The target was a DUF2283 domain-containing protein.

Target sequence: MHTYRRVRLTPSKEVIVVEENEPINPPDLEMWAVYNPKGERVGLYLSDEEAAAECLDRTKKAKKFQNGVKATKAKKKK

Starting nanobody, numbered sequentially along the chain: QVQLQESGGGLEQAGDSLRLSCAASGLTGINLAIGWFRQAPGKEREFVAYIIMSGGRTYYTNSVKGRFTISRDNAKNTVYLQMNSLKPEDTAVYYCARYDLDTSSDENDFEVYWGQGTQVTVSS

This is the structural model for those sequences.
């Protein structure tokens, strides 16, 4: 499952996970980061809604790829 | 290659106005925000103003609120800093910085690009 976290982006290119209610002040940019099941960051988004939608989409695509691999293996066996 | 070029700096008297420009070329990513920073001699670089592209929200450091205005010309890929009621303490090298999403891969990651800076000097 992909997940998403609230982060702050610094002018030094740092991405720092922040607490749910932590204030984020300029010059930092509030963003939301999407993480894959291995815990690697795979995307940055300006809103939690965008990150949640992308998290869902990437999870769906990962399931579709697995199902495609299963379907291909089934064809081969037949 | 990304190139950010500031322009519009100069020598001004206190109370004068000045408009800085930050023009970008060679960018292929998605622009998240553009801002201005400044660095006075012997001091650390400090935030001045930025604009978030999504929604157009603007933010200013307290010392420039009411005097400086950041704006964007969408057609020209250019951001401006209108600096009114200049004070000697505004003397600094002004840098633009651009926060971009790098879309060259499947993973949206960010880049921060900096211009070379433009000198603003305000005398009493």
């Amino acid at each position: 499952m992909h997940t998403y976290r609230r982060v702050r982006l610094t002018p030094s290119k740092e991405v720092i996970v922040v607490e749910e209610n932590e204030p984020i002040n300029p010059p930092d940019l509030e963003m939301w980061a999407v993480y894959n099941p291995k815990g690697e960051r795979v995307g940055l988004y300006l809103s939690d809604e965008e990150a949640a939608a992308e998290c869902l989409d990437r999870t769906k695509k990962a399931k579709k790829f697995q199902n495609g691999v299963k379907a291909t293996k089934a064809k081969k066996k037949k | 290659q990304v190139q950010l070029q500031e322009s519009g700096g100069g020598l001004e008297q206190a109370g004068d106005s000045l408009r800085l420009s930050c023009a970008a070329s060679g960018l292929t990513g998605i622009n998240l925000a553009i801002g201005w920073f400044r660095q006075a001699p012997g001091k650390e670089r400090e935030f001045v103003a930025y604009i978030i592209m999504s929604g157009g929200r603007t933010y200013y450091t307290n010392s420039v609120k009411g005097r400086f205005t950041i704006s964007r010309d969408n057609a020209k890929n250019t951001v401006y800093l209108q600096m009114n009621s200049l004070k000697p303490e505004d003397t600094a090298v002004y840098y633009c910085a651009r926060y971009d999403l790098d879309t060259s891969s499947d993973e949206n990651d960010f880049e921060v690009y900096w211009g070379q800076g433009t000198q603003v000097t305000v005398s009493s």

Every structure here was computed, and every statement about binding is a prediction from a modeled interface, not a measurement.

With F110H, the binder ended up with far weaker predicted binding than the starting design, which served as the reference. In the binder's CDR3, F110 had rested against the target's L9, K13, E14 and V15, while the variant could not be placed reliably. Histidine is smaller and more polar, and probably suited this nonpolar contact poorly.

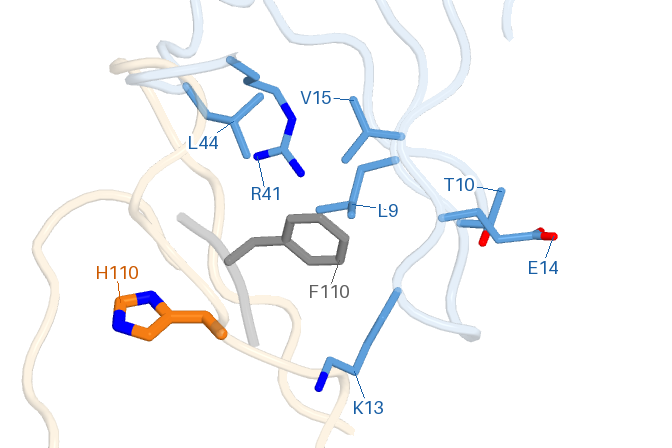
F110H overlaid on the earlier pose near target L9, K13, E14 and V15, with the old side chain gray, the new one orange and target residues blue. The close-ups each come from a single predicted structure, whose polar contacts are dashed; the text counts only contacts that most of the models share.

The Y99K change hurt predicted binding badly. Y99, also in CDR3, had leaned on the target's L29 and hydrogen-bonded to its backbone at P27. No dependable pose emerged with lysine, whose flexible, charged chain likely could not replace a flat ring with a hydroxyl at its tip.

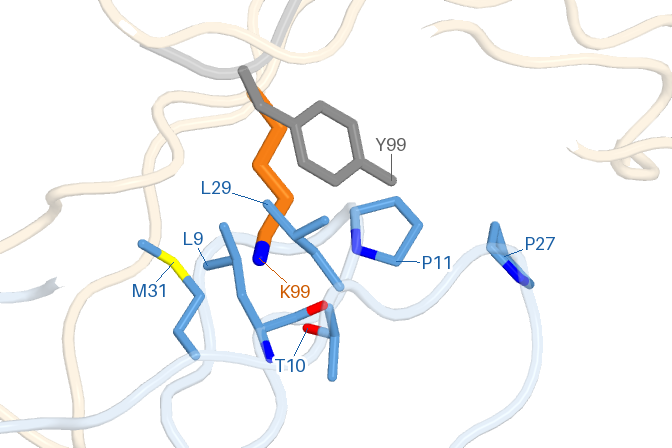
Y99K overlaid on the earlier pose near target P11, P27 and L29.

Under F110W, computed affinity went down, though less steeply than with histidine, and the pose was uncertain. Tryptophan kept an aromatic face to offer the target's L9 and V15, but may have been too bulky for the space. The starting design remained the reference.

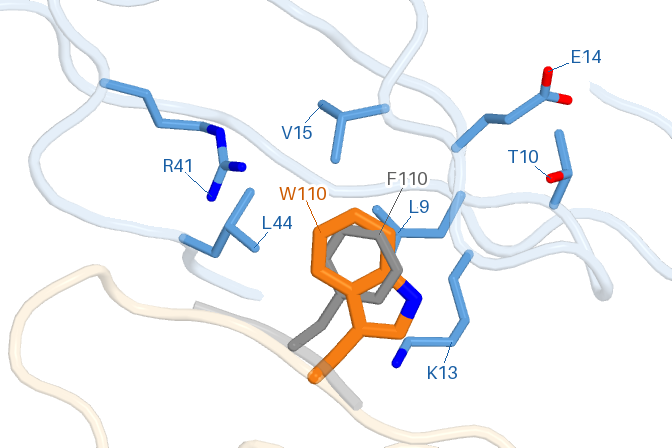
F110W beside target L9, K13, E14 and V15.

When it came to E107R, predicted binding got better, making this the new reference. The CDR3 glutamate had only grazed the target's V42, whereas arginine brushed the stretch from R41 to L44. Elsewhere, binder A33 gained contact with target L29 and binder Y99 with target P11, while binder I52 lost its hold on L29. Such light contacts at 107 did not clearly explain the gain, which may have come from the binder settling differently.

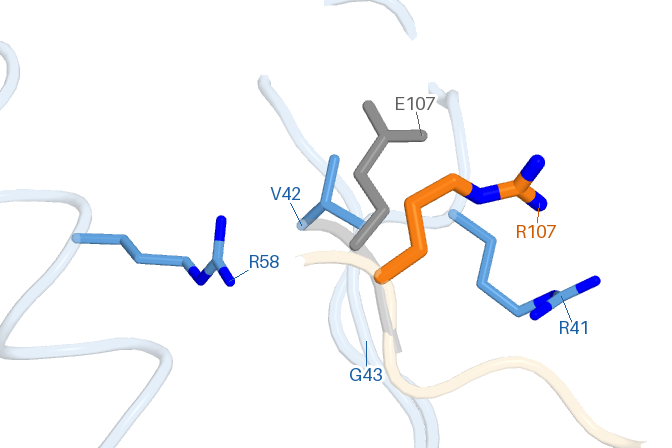
E107R beside target R41, V42 and G43.

Modeling suggested that, upon N108S, the binder gained affinity, and this substitution was carried forward too. Asparagine had skimmed the target's L44 and Y45. Serine instead sat against target V42 and formed a backbone hydrogen bond with R41. Its binder neighbor R107 now lay against target Y45 and hydrogen-bonded to the backbone of L44, including a backbone-to-backbone link. The smaller side chain probably let CDR3 nestle against this target strand.

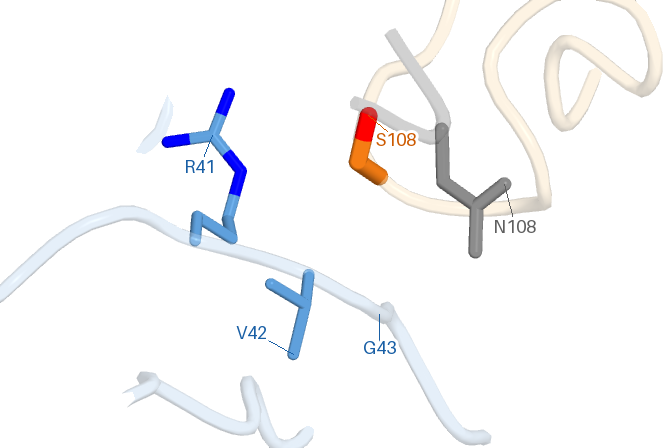
N108S near target R41, V42 and G43, with the old binder overlaid on the new pose.

As for Y50N+Y59E+Y99N+R107Y, the binder was predicted to bind far worse, and had no reliable pose. In the reference, the binder's Y50 and Y59 in CDR2 and Y99 in CDR3 had together covered the target's P11, P26, P27 and L29. Rings stack well on prolines, so swapping them for small polar groups was plausibly costly, though the effect could not be separated from losing R107.

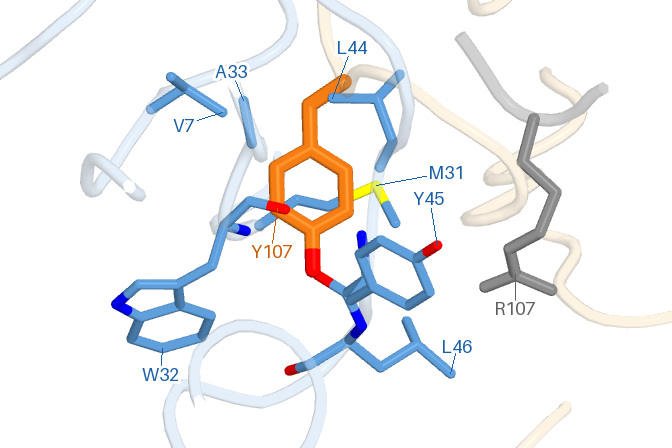
R107Y overlaid on the earlier pose near target L44, Y45 and L46.

The I52S+D106G+R107Q+S108N change sharply hurt modeled binding and left the pose unresolved. Binder I52 and D106 had made only glancing contacts, but R107 and S108 had held the target's R41 to Y45 stretch. This step removed both earlier beneficial substitutions, a likely part of the loss.

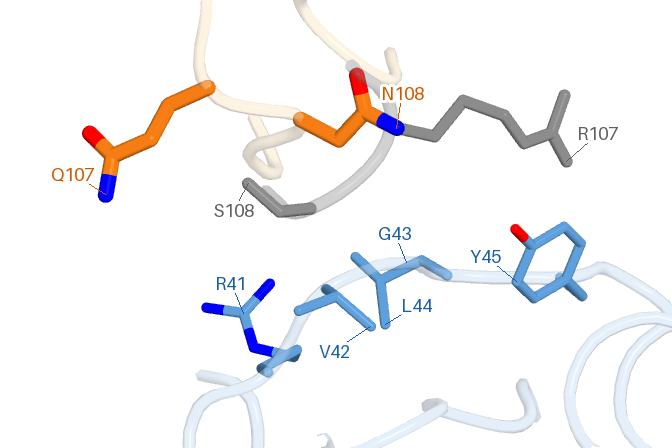
S108N and R107Q beside target R41 through Y45.

Under Y50F+D106Y+R107V+F110Q, predicted affinity fell a long way, with no trustworthy placement. Binder position 50 lost the hydroxyl available to bond with the target's D28 backbone, and 107 lost its long side chain by target Y45. Polar glutamine also replaced F110, which by now reached target L44 as well. That last swap echoed F110H, but no single cause could be assigned.

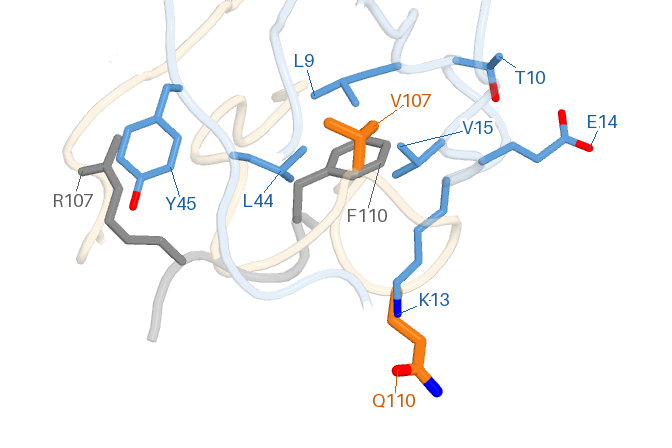
F110Q and R107V overlaid on the earlier pose near target L9, V15, L44 and Y45.

With A33Y+Y50R+R107S+V112F, computed binding got much worse, and the model found no convincing pose. Binder A33 in CDR1 had touched the target's L29, and V112 in CDR3 its P11 and K13. Large rings at these spots may have caused crowding, while the binder also gave up Y50 and R107.

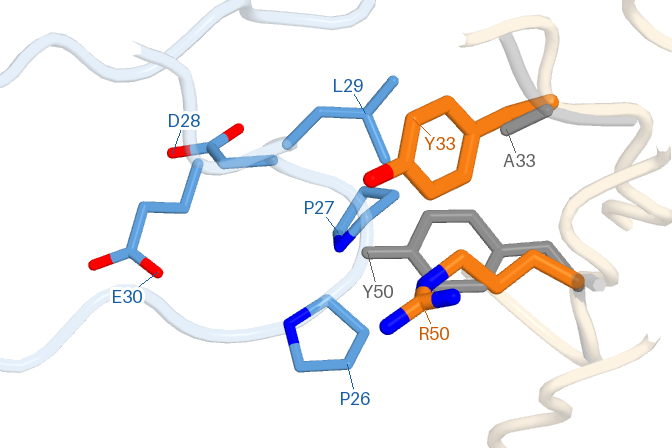
Y50R and A33Y overlaid on the earlier pose near target P26 through L29.

Modeling suggested that, upon V112T, the binder lost affinity. Threonine kept valine's contacts with the target's P11 and K13, and binder I52 even regained target L29, so the contacts alone did not account for the drop. Trading a methyl for a hydroxyl may have placed a polar group against a surface better suited to carbon.

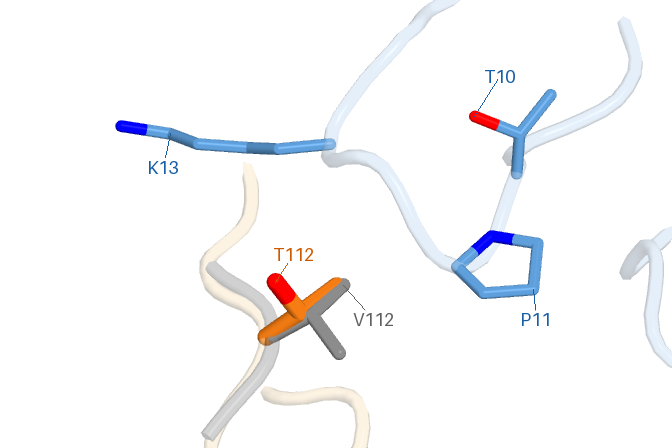
V112T beside target T10, P11 and K13.

As for Y50R alone, the binder ended up far worse in predicted binding and could not be positioned with confidence. The tyrosine had covered the target's P26, P27 and L29 and hydrogen-bonded to the D28 backbone. Arginine can donate hydrogen bonds too, but its charge was probably unwelcome against these nonpolar side chains.

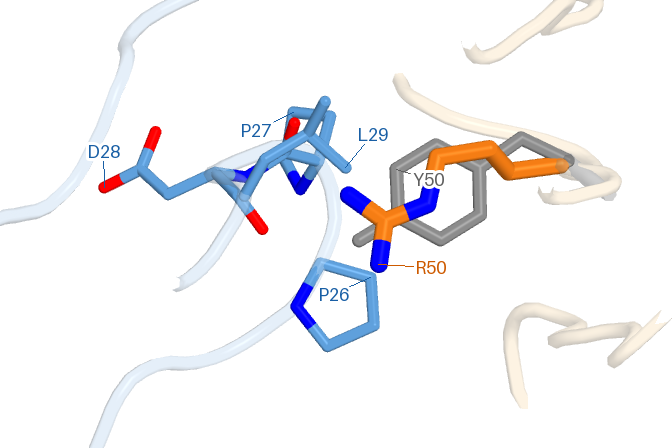
Y50R overlaid on the earlier pose near target P26, P27, D28 and L29.

The S54G change was predicted to hurt binding severely, and the pose became uncertain. In the reference this CDR2 serine only just reached the target's L46, too little to explain the loss. Glycine may have loosened the loop.

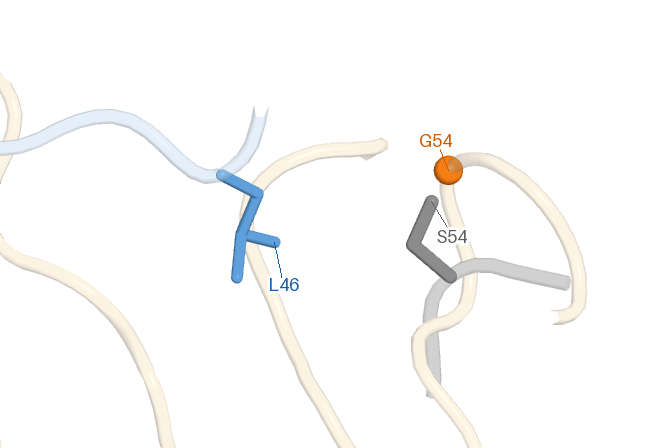
S54G beside target L46.

Under L32W+Y99H+D106N+F110L, modeled affinity dropped steeply and no firm pose remained. Binder L32 in CDR1, which had met the target's M31, grew much larger, and D106 lost its charge near target R58. Binder Y99 and F110 both shrank, and their sensitivity in earlier steps made them likely contributors.

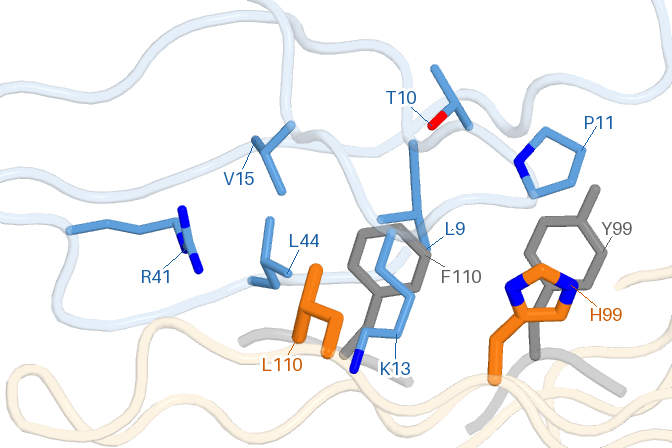
F110L and Y99H near target L9, P11, K13, V15 and L44.

When it came to L32R+R107I+S108Y+F110Y, predicted binding got far worse, again without a credible pose. The binder now had a charge where it had met the target's M31, a branched side chain where it had met Y45, a bulky ring where it had met V42 and an extra hydroxyl at 110. Any of these could have disturbed the fit.

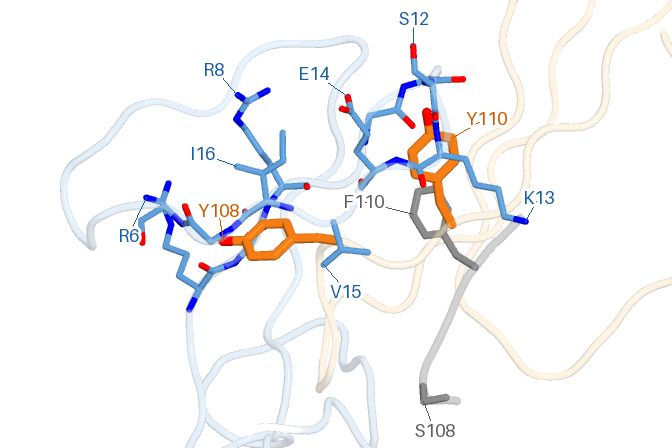
F110Y and S108Y overlaid on the earlier pose near target residues including K13, E14 and V15.

Modeling suggested that, upon Y50L+Y59R+R107Y+F110E, the binder lost a great deal of affinity, along with any clear pose. Both CDR2 rings that had touched the target's P26 were gone, as was R107. Glutamate at binder position 110 would face target L9, V15 and E14, a probable mismatch in both polarity and charge, though it was not tested alone.

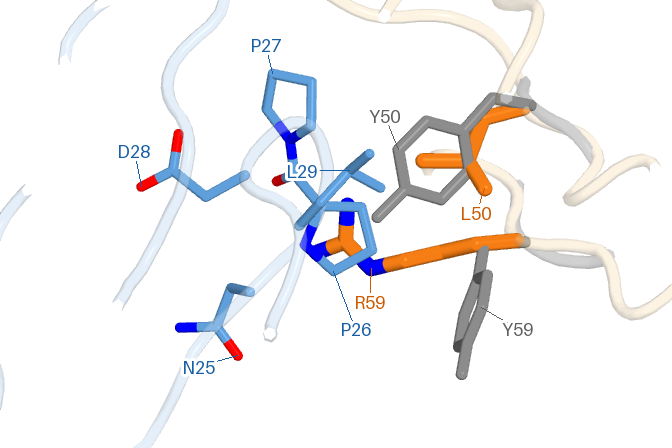
Y50L and Y59R overlaid on the earlier pose near target P26 through L29.

As for Y99R, the binder ended up with much poorer computed binding and no settled pose. The reference tyrosine had spanned the target's P11 and L29 while bonding to the P27 backbone. As with lysine, a long, positively charged side chain seemed a poor substitute between those nonpolar residues.

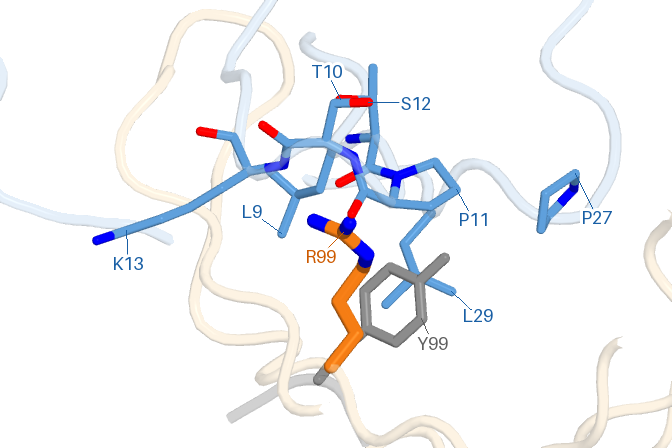
Y99R overlaid on the earlier pose near target P11, P27 and L29.

The N31P+Y50I+I52L+M53L change helped predicted binding and became the reference. Binder I50 kept contact with the target's P27 but gave up P26, L29 and the hydrogen bond to D28. Binder L52 grazed target L29 as isoleucine had, and positions 31 and 53 made no steady contact before or after. The contacts did not explain the gain. Proline may have stiffened CDR1, but no substitution could be credited alone. The step did show that the D28 bond was dispensable in this combination.

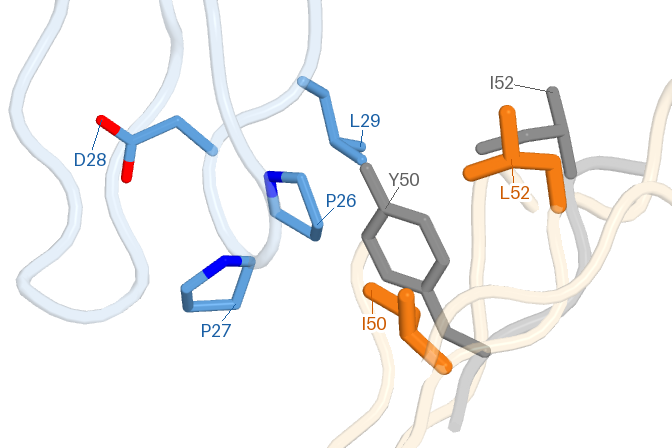
Y50I and I52L beside target P26, P27, D28 and L29.

That design, carrying N31P+Y50I+I52L+M53L+E107R+N108S, was the best overall. It had a confidently modeled interface and was predicted to bind far better than the start.

Final sequence: QVQLQESGGGLEQAGDSLRLSCAASGLTGIPLAIGWFRQAPGKEREFVAIILLSGGRTYYTNSVKGRFTISRDNAKNTVYLQMNSLKPEDTAVYYCARYDLDTSSDRSDFEVYWGQGTQVTVSS

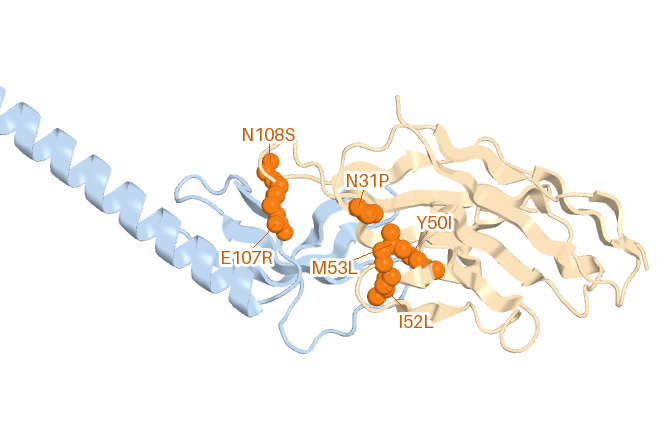
The final complex, with the target pale blue, the binder pale orange and side chains that differ from the start as orange spheres.

The predictions favored a binder that covered the target's nonpolar patches with well-fitted side chains. That meant phenylalanine at 110 against target L9, V15 and L44, tyrosine at 99 between target P11 and L29, and valine at 112 beside target P11. Position 50 accepted tyrosine or, alongside other substitutions, isoleucine against target P27. Along the target's R41 to Y45 stretch, the models preferred arginine at 107 and a small serine at 108, with hydrogen bonds involving the backbone.

The best model also had binder F37, F47, Y59 and W114 on the target's prolines, and salt bridges from binder D106, D109 and E111 to target R58, R41 and K13 respectively, though none of these positions was tested alone. The predictions argued against positive charge at 50 or 99, a more polar or larger ring at 110, a hydroxyl at 112 and glycine at 54.